Researcher: The target is a bacteriophage protein from Burkholderiaceae, and the binder is a 66-residue minibinder. How does the starting design sit?

Target sequence: MSLNFSIFENDFFPNGRSITDRSGIESCAVDDFFRGKRRFDITIKELKESYECDESACLTFMEPAAFSFFLPLFIKIAICDYDDAGNIPDSLVCKLHRMATGGENDWLNEVLRSYSKDQRNIIIDFLDAMSRTEWRYHAPDLAFEAARLLREKF

Starting design: MKKSKKEIYKEFHQLAFALFLSMLKDDYSGLDEFVEFMSNVDEEYRKELLPNFKEQYKEYFGKDIN

A model of the two together, with the target as the first chain:
Amino acid sequence: MSLNFSIFENDFFPNGRSITDRSGIESCAVDDFFRGKRRFDITIKELKESYECDESACLTFMEPAAFSFFLPLFIKIAICDYDDAGNIPDSLVCKLHRMATGGENDWLNEVLRSYSKDQRNIIIDFLDAMSRTEWRYHAPDLAFEAARLLREKF
Amino acid sequence: MKKSKKEIYKEFHQLAFALFLSMLKDDYSGLDEFVEFMSNVDEEYRKELLPNFKEQYKEYFGKDIN
Repeated sequence: MSLNFSIFENDFFPNGRSITDRSGIESCAVDDFFRGKRRFDITIKELKESYECDESACLTFMEPAAFSFFLPLFIKIAICDYDDAGNIPDSLVCKLHRMATGGENDWLNEVLRSYSKDQRNIIIDFLDAMSRTEWRYHAPDLAFEAARLLREKF
Repeated sequence: MKKSKKEIYKEFHQLAFALFLSMLKDDYSGLDEFVEFMSNVDEEYRKELLPNFKEQYKEYFGKDIN
């Protein structure tokens, strides 16, 4: 599977905006780790070696602006580094599925407000790929359903 | 040997994730392992992880646990 991540700039997350609310141990760890780094300079190796908590949970602690900014990084890791990514692909599929099923519809709209159609299609293409891939704990039907629902909303 | 912080958080998320996926299919076979894990972690982790689990349950199922 080859996805075009060049449609997302390799830039810094804005210094004045919150990555997380720093409400707990993991949200503080996410905020500390991701701040001051370019989007795609972060690697699975760096996450495994230097992030102090579970790398598969990072996105779940992010405020909407940070979530939309770092989502392409985690999709890229899930596709390009699948064998080293641990539970990242599973976590992405489940989070996107929850967003697609209406439990987080306002969150979905806020996260994706700035995404172009081509950028939104990266999400669909990722889910289509995961619907065909056997990976730990994933249900291909969750990825398939999420892709179907998001096509309707995009 | 005492588990590292990273190992505790990774094990928590793996067990919770596997449990939620099975529960979506009405399968609760992972619950005993999850409860045993939560009973054995230090209190400082349990105080954060149990609310985290309950919040994730609400996100998966749209309702509070119990």

Modeller: It binds through helices 1 and 3. On helix 1, K5, K6 and K10 meet the target's acidic E52, D54 and E55, Y9 and H13 lie around target E26, and F17 rests on target C94. On helix 3, E48 hydrogen-bonds to the backbone of target I25 and E26, while E59 and Y60 meet target R98. All structures and outcomes here are computed predictions, and real binding may differ.

Researcher: Binder Y9 lies against target I25, E26 and C53. What does Y9->E do?

Modeller: It is predicted to be strongly deleterious, and the model cannot place the binder reliably. Glutamate probably fails to cover I25 and C53 as the ring does, and it brings negative charge near E26.

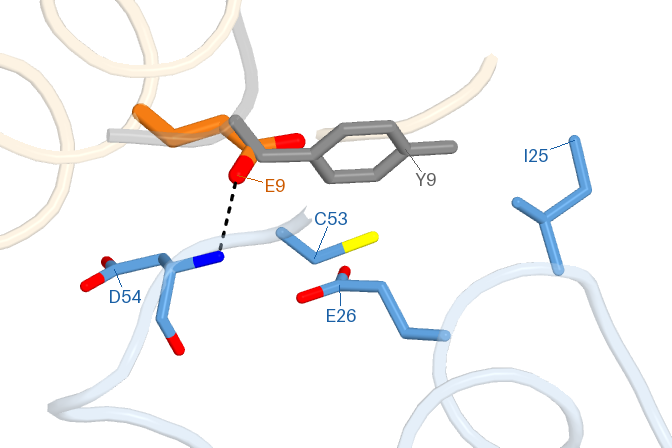
Y9->E beside target I25, E26, C53 and D54, with the old side chain gray, the new one orange and target residues blue. Here and below, any dashes link polar atoms that lie close in one sampled model; the discussion ignores those that don't recur across predictions.

Researcher: And F17->L? The phenylalanine touches target D90, C94 and Y137.

Modeller: The modelled interaction gets stronger, so this design becomes the incumbent, the base for further mutations. Leucine keeps D90 and C94 but gives up Y137. A smaller hydrophobic side chain may simply fit better here.

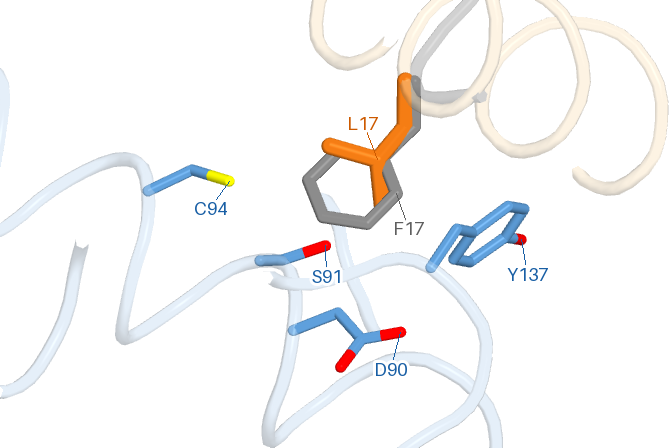
F17->L with target D90, S91, C94 and Y137.

Researcher: Consider K5->R + Y9->F + L21->V + E48->K. In the incumbent, K5 pairs with target E52, Y9 covers target I25, L21 touches target C94, and E48 bonds to the target backbone.

Modeller: This design is less likely to bind, by the model. R5 and F9 preserve the old contacts, and V21 moves to target L142. Binder K48 loses both backbone hydrogen bonds, a plausible cause, since lysine cannot accept them as a carboxylate does.

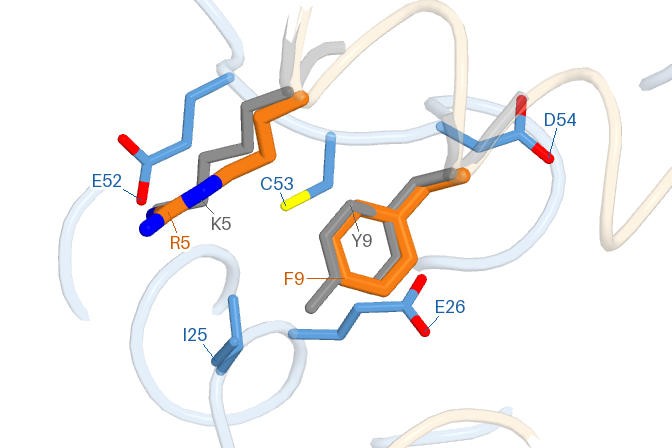
Y9->F and K5->R near target I25, E26, E52 and C53.

Researcher: What about L17->Y + N52->D + Y60->I? L17 sits on target D90 and C94, N52 grazes target E26 and F61, and Y60 hydrogen-bonds to target R98.

Modeller: Predicted binding weakens sharply. Y17 gains a hydrogen bond to target S91, but I60 has no lasting contact and D52 puts like charge beside target E26. Binder K10 also loses its salt bridge to target D54. Any of these could contribute.

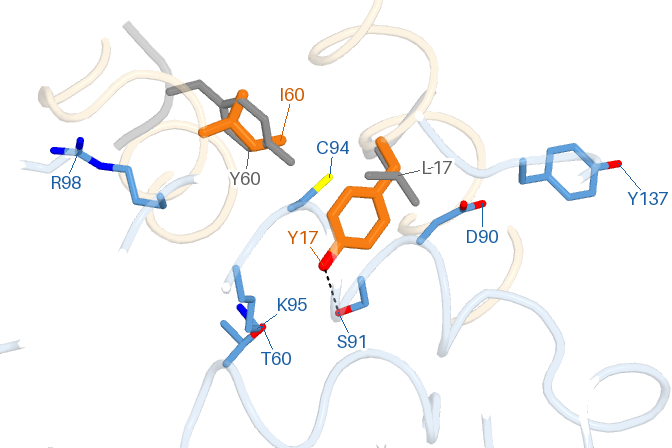
L17->Y and Y60->I near target D90, S91, C94 and R98.

Researcher: Next is K5->V + K6->V + N52->H. Besides K5's salt bridge and N52's light contacts, this involves K6, which pairs with target E55 and bonds to the backbone of target L47, Y51 and C53.

Modeller: The modelled interaction gets much weaker. V5 loses contact, V6 merely touches target E52, and H52 leans on target F61. I suspect position 6 most, because valine has no amine to serve that cluster of oxygens.

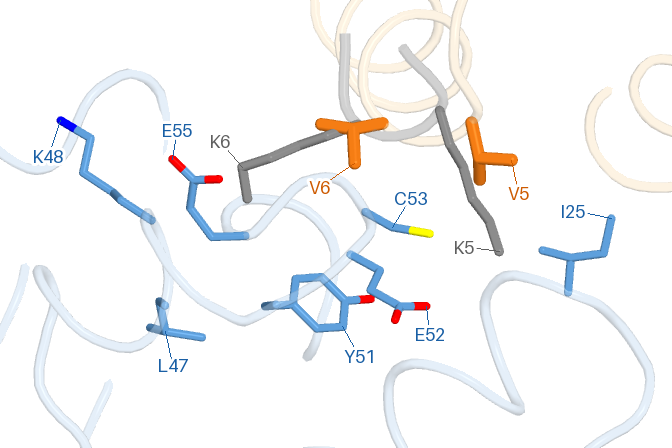
K6->V and K5->V near target L47, Y51, E52, C53 and E55.

Researcher: How does K6->Y alone fare, in that same network?

Modeller: It is predicted to be highly deleterious. Tyrosine hydrogen-bonds to target E55 and keeps a main-chain bond to target E52, but the salt bridge and the lysine's three bonds to the backbone disappear. The site appears to need a charged group that donates several hydrogen bonds.

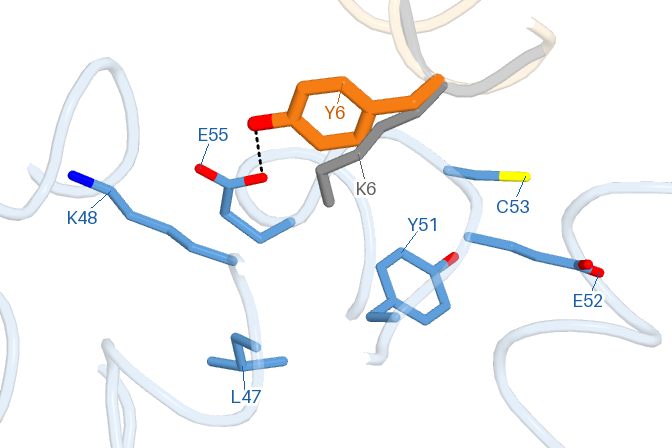
K6->Y with target L47, Y51, C53 and E55.

Researcher: Take K5->Q + Y9->F + A18->H + N52->I. A18 has no regular partner, K5 and Y9 flank target E52 and I25 respectively, and N52 skims target F61.

Modeller: The combination is predicted to be neutral, and the incumbent stays. Q5 touches target C53, H18 remains free, and I52 rests on target F61. F9 retains all the tyrosine's partners, suggesting that the ring matters more than the hydroxyl.

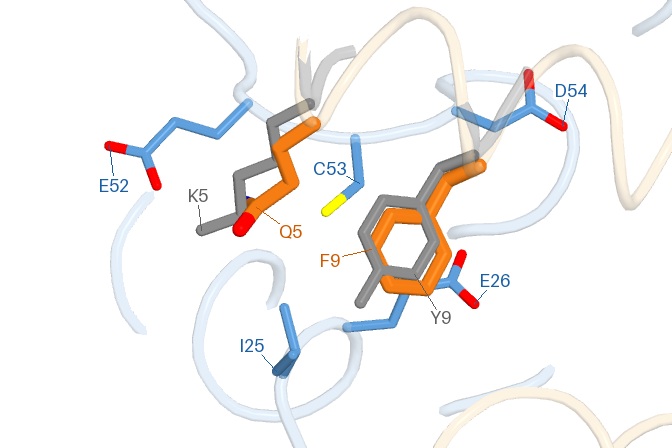
Y9->F and K5->Q near target I25, E26, E52 and C53.

Researcher: What of K5->R + H13->Y + L49->N + Y60->D? H13 hydrogen-bonds to target E26 and touches target D54 and A57. L49 brushes target E26, K5 holds target E52, and Y60 holds target R98.

Modeller: It is far less likely to bind, by the model, with no dependable placement. Tyrosine may crowd the histidine's space, and aspartate removes the ring at 60, but their effects cannot be separated.

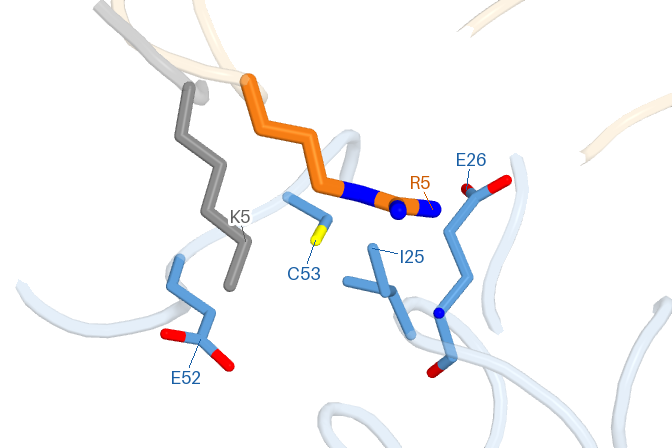
K5->R, overlaid on the earlier pose, near target I25, E52 and C53.

Researcher: And K5->E + K6->A + L17->K + E59->D? The lysines pair with target E52 and E55, L17 covers target C94, and E59 pairs with target R98.

Modeller: Binding is predicted to weaken greatly, again without a trustworthy pose. The acidic patch probably suits neither the added negative charge nor the missing K6 amine, and a charge at 17 may add to the cost.

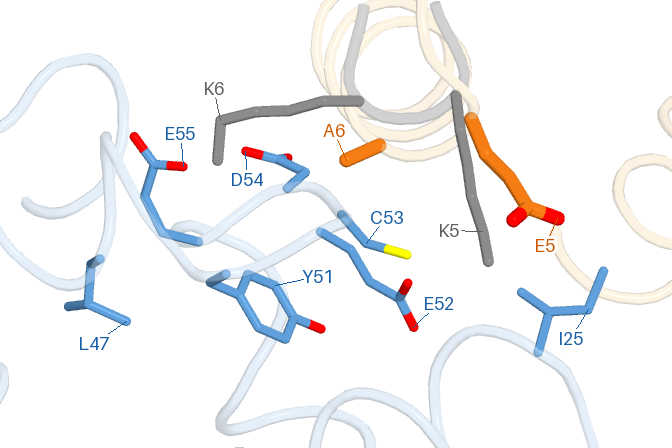
K6->A and K5->E, overlaid on the earlier pose, near target Y51, E52, C53 and E55.

Researcher: How about Q14->S + D32->P + Y60->F? Q14 just reaches target N87, D32 has no target partner, and Y60 bonds to target R98.

Modeller: The modelled interaction is essentially unchanged, so these are not kept. S14 hydrogen-bonds to target N87, P32 makes no contact, and F60 lies against target C94 and R98. The tyrosine's hydrogen bond looks dispensable, although other gains could mask its loss.

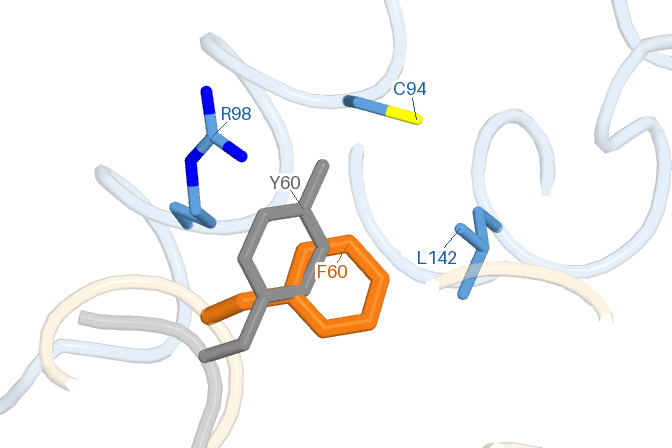
Y60->F with target C94, R98 and L142.

Researcher: Then Q14->N + L17->W + Y60->L, at the positions facing target N87, C94 and R98?

Modeller: That is predicted to be very deleterious. N14 bonds to target N87, W17 spreads across target N87, D90, S91 and C94, and L60 touches target C94. Yet binder K6 loses its bond to target L47, and binder E59 trades target R98 for K95. The bulky tryptophan may disturb how the helix sits.

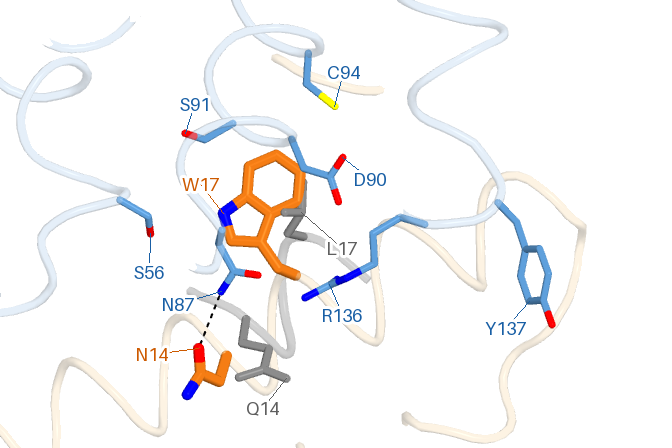
L17->W and Q14->N near target N87, D90, S91 and C94.

Researcher: What happens with K6->R + K10->Q + E48->R + E59->D? K10 pairs with target D54 and E55, K6 and E48 bond to the target backbone, and E59 pairs with target R98.

Modeller: The modelled interaction gets weaker. R6 keeps much of the lysine's network but misses target L47. Q10 replaces two salt bridges with a hydrogen bond to target E55, R48 loses the backbone bonds, and D59 scarcely reaches target R98. These losses probably add up.

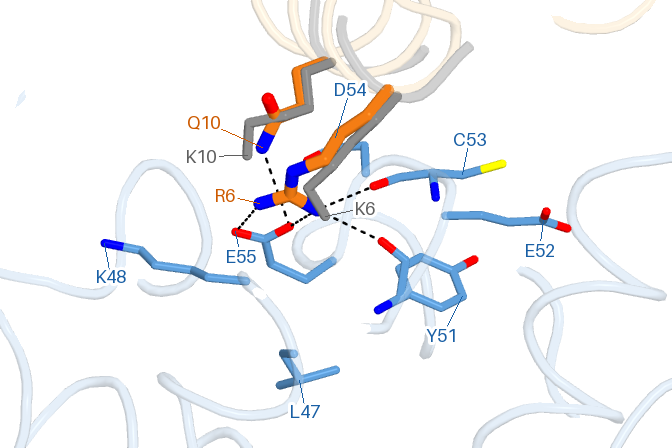
K6->R and K10->Q near target L47, Y51, C53, D54 and E55.

Researcher: Consider A18->I + E48->Q + L49->R + E59->D. A18 is free, E48 bonds to target I25 and E26, L49 grazes target E26, and E59 holds target R98.

Modeller: By the model, binding becomes much less likely. I18 reaches target Y137 and R49 forms a salt bridge with target E26, but Q48 and D59 hardly touch their partners. The new contacts apparently cannot replace the bonds made by the two glutamates.

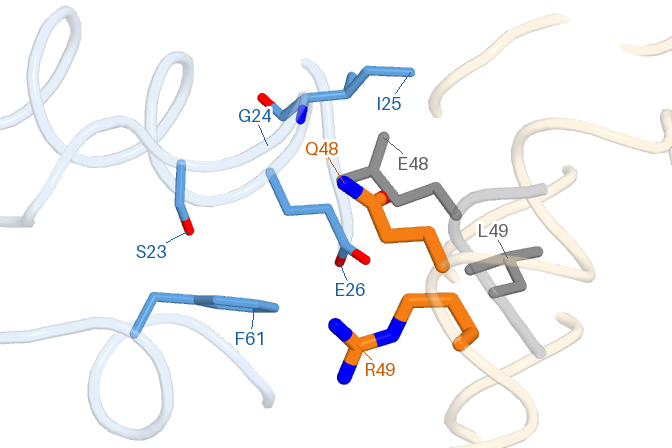
E48->Q and L49->R near target G24, I25, E26 and F61.

Researcher: What does K5->Q do alone, given the lysine's salt bridge to target E52?

Modeller: It is predicted to be neutral, leaving the incumbent in place. Glutamine rests on target C53 instead. That salt bridge seems to contribute little, unlike the network of neighbouring K6.

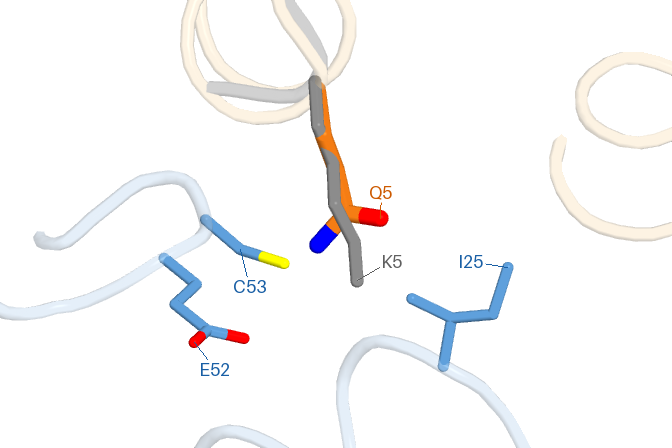
K5->Q with target I25, E52 and C53.

Researcher: And K5->Q + E48->D + Y60->F, changing the partners of target E52, the I25 and E26 backbone, and R98?

Modeller: This is predicted to strengthen binding, and all three carry forward. D48 keeps both backbone bonds with a shorter side chain, Q5 bonds to the backbone of target E52, and F60 lies on target C94. Binder N52 gains a hydrogen bond to target E26, while binder E59 loses its salt bridge to target R98. Aspartate may seat helix 3 better, but its effect is not isolated.

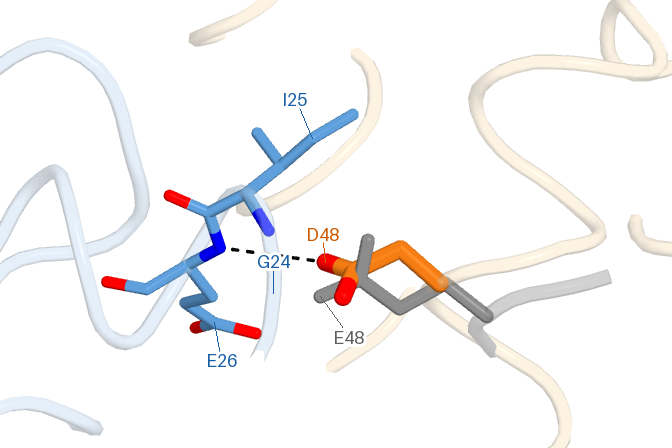
E48->D with target G24, I25 and E26.

Researcher: What about M1->G + V35->E + P51->N + N52->I? Only N52 has steady contacts, bonding to target E26 and touching target F61.

Modeller: The set is predicted to be beneficial and gives the new incumbent. I52 lies against target E26 and F61, and binder H13 now reaches target F61 too. Better hydrophobic packing could explain it, though N52->I also appears in a neutral design. The other three make no contacts but might affect the binder's fold.

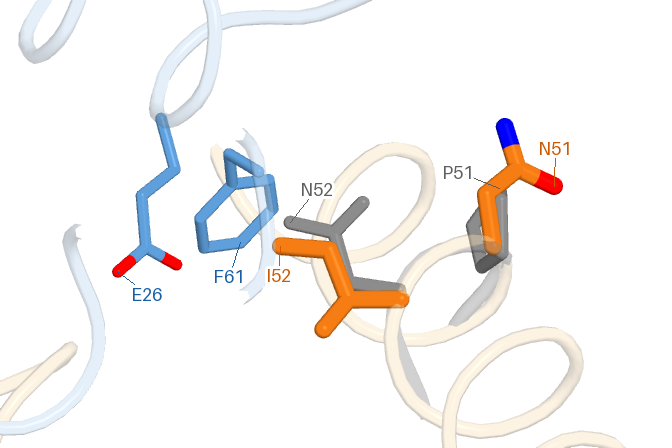
N52->I and P51->N near target E26 and F61.

Researcher: Next comes Q5->F + K58->E + E59->K + F61->V. Q5 touches target C53, binder K58 and F61 skim target R98, and E59 now pairs with target K95.

Modeller: The modelled interaction gets far weaker, and no convincing pose emerges. Lysine at 59 would face the positive K95 and R98 of the target, so repulsion is one possible cause.

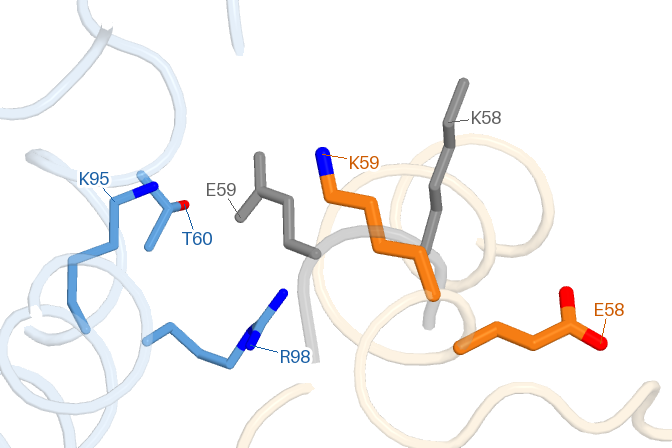
E59->K and K58->E, overlaid on the earlier pose, near target T60, K95 and R98.

Researcher: And K10->R + L17->V + D48->E + E59->F? K10 pairs with target D54 and E55, L17 covers target C94, D48 bonds to the target backbone, and E59 holds target K95.

Modeller: These are predicted to weaken binding. Binder E48 preserves the backbone bonds, but R10 keeps only the salt bridge to target E55, and V17 nearly loses target C94. F59 lies along target K95 and R98 without pairing charges. Valine may be too short, and the lost salt bridges may also matter.

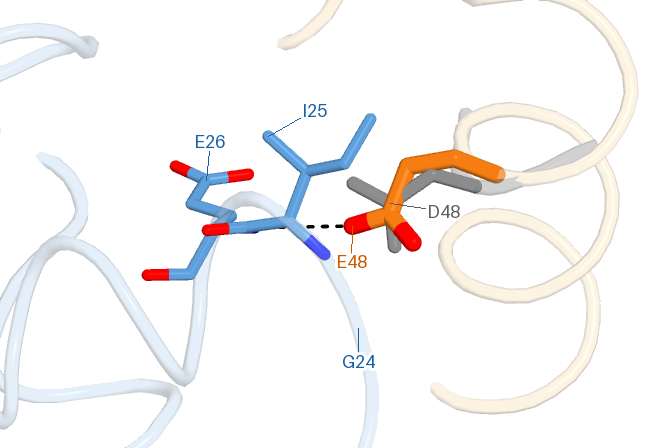
D48->E with target G24, I25 and E26.

Researcher: How does K10->P + D48->N + E59->Q + F60->L fare? The first three hold target D54 and E55, the backbone at I25 and E26, and K95, while F60 touches target C94.

Modeller: It is much less likely to bind, by the model, and the binder shifts. P10 loses contact, N48 only brushes target I25, Q59 moves to target T60 and F61, and L60 touches target C94, K95 and R98. Removing three charged anchors probably hurts, and proline may distort helix 1.

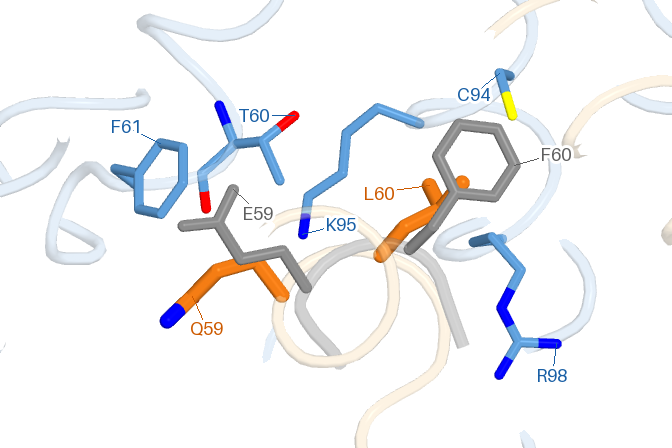
F60->L and E59->Q near target T60, F61, C94, K95 and R98, with the old binder overlaid on the new pose.

Researcher: Which design is best overall?

Modeller: The one carrying M1->G + K5->Q + F17->L + V35->E + E48->D + P51->N + N52->I + Y60->F. It is predicted to bind far better than the start, with a confidently modelled interface.

Final design: GKKSQKEIYKEFHQLALALFLSMLKDDYSGLDEFEEFMSNVDEEYRKDLLNIFKEQYKEFFGKDIN

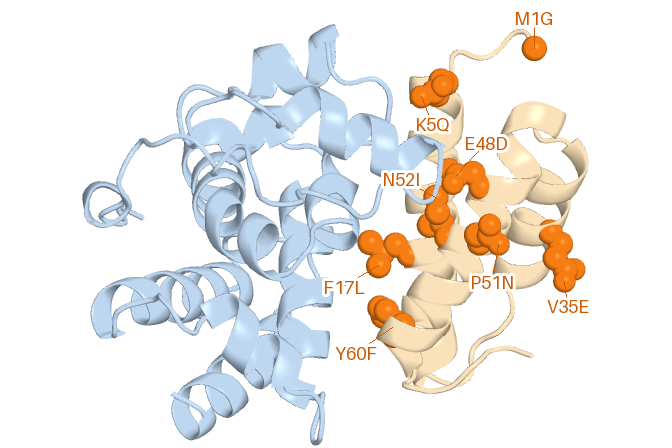
The final complex, with the target pale blue, the binder pale orange and side chains that differ from the start as orange spheres.

Researcher: So what does this target want from a binder?

Modeller: The predictions favor lysine at binder position 6, donating hydrogen bonds to the target backbone and pairing with target E55, and an aromatic ring at 9 over target I25 and C53. Leucine at 17 suits target C94 better than phenylalanine. Position 5 can do without its charge.

Evidence from combined mutations also favors K10 against target D54 and E55, H13 beside target E26, and a carboxylate at 48 for the backbone of target I25 and E26. The best design adds isoleucine at 52 against target F61, glutamate at 59 near target K95 and R98, and phenylalanine at 60 on target C94.

The predictions argue against acid at 9, uncharged replacements for K6, bulky rings or very short side chains at 17, and amides or positive charges at 48. Extra contacts elsewhere do not appear to make up for losing the backbone hydrogen bonds at 6 and 48.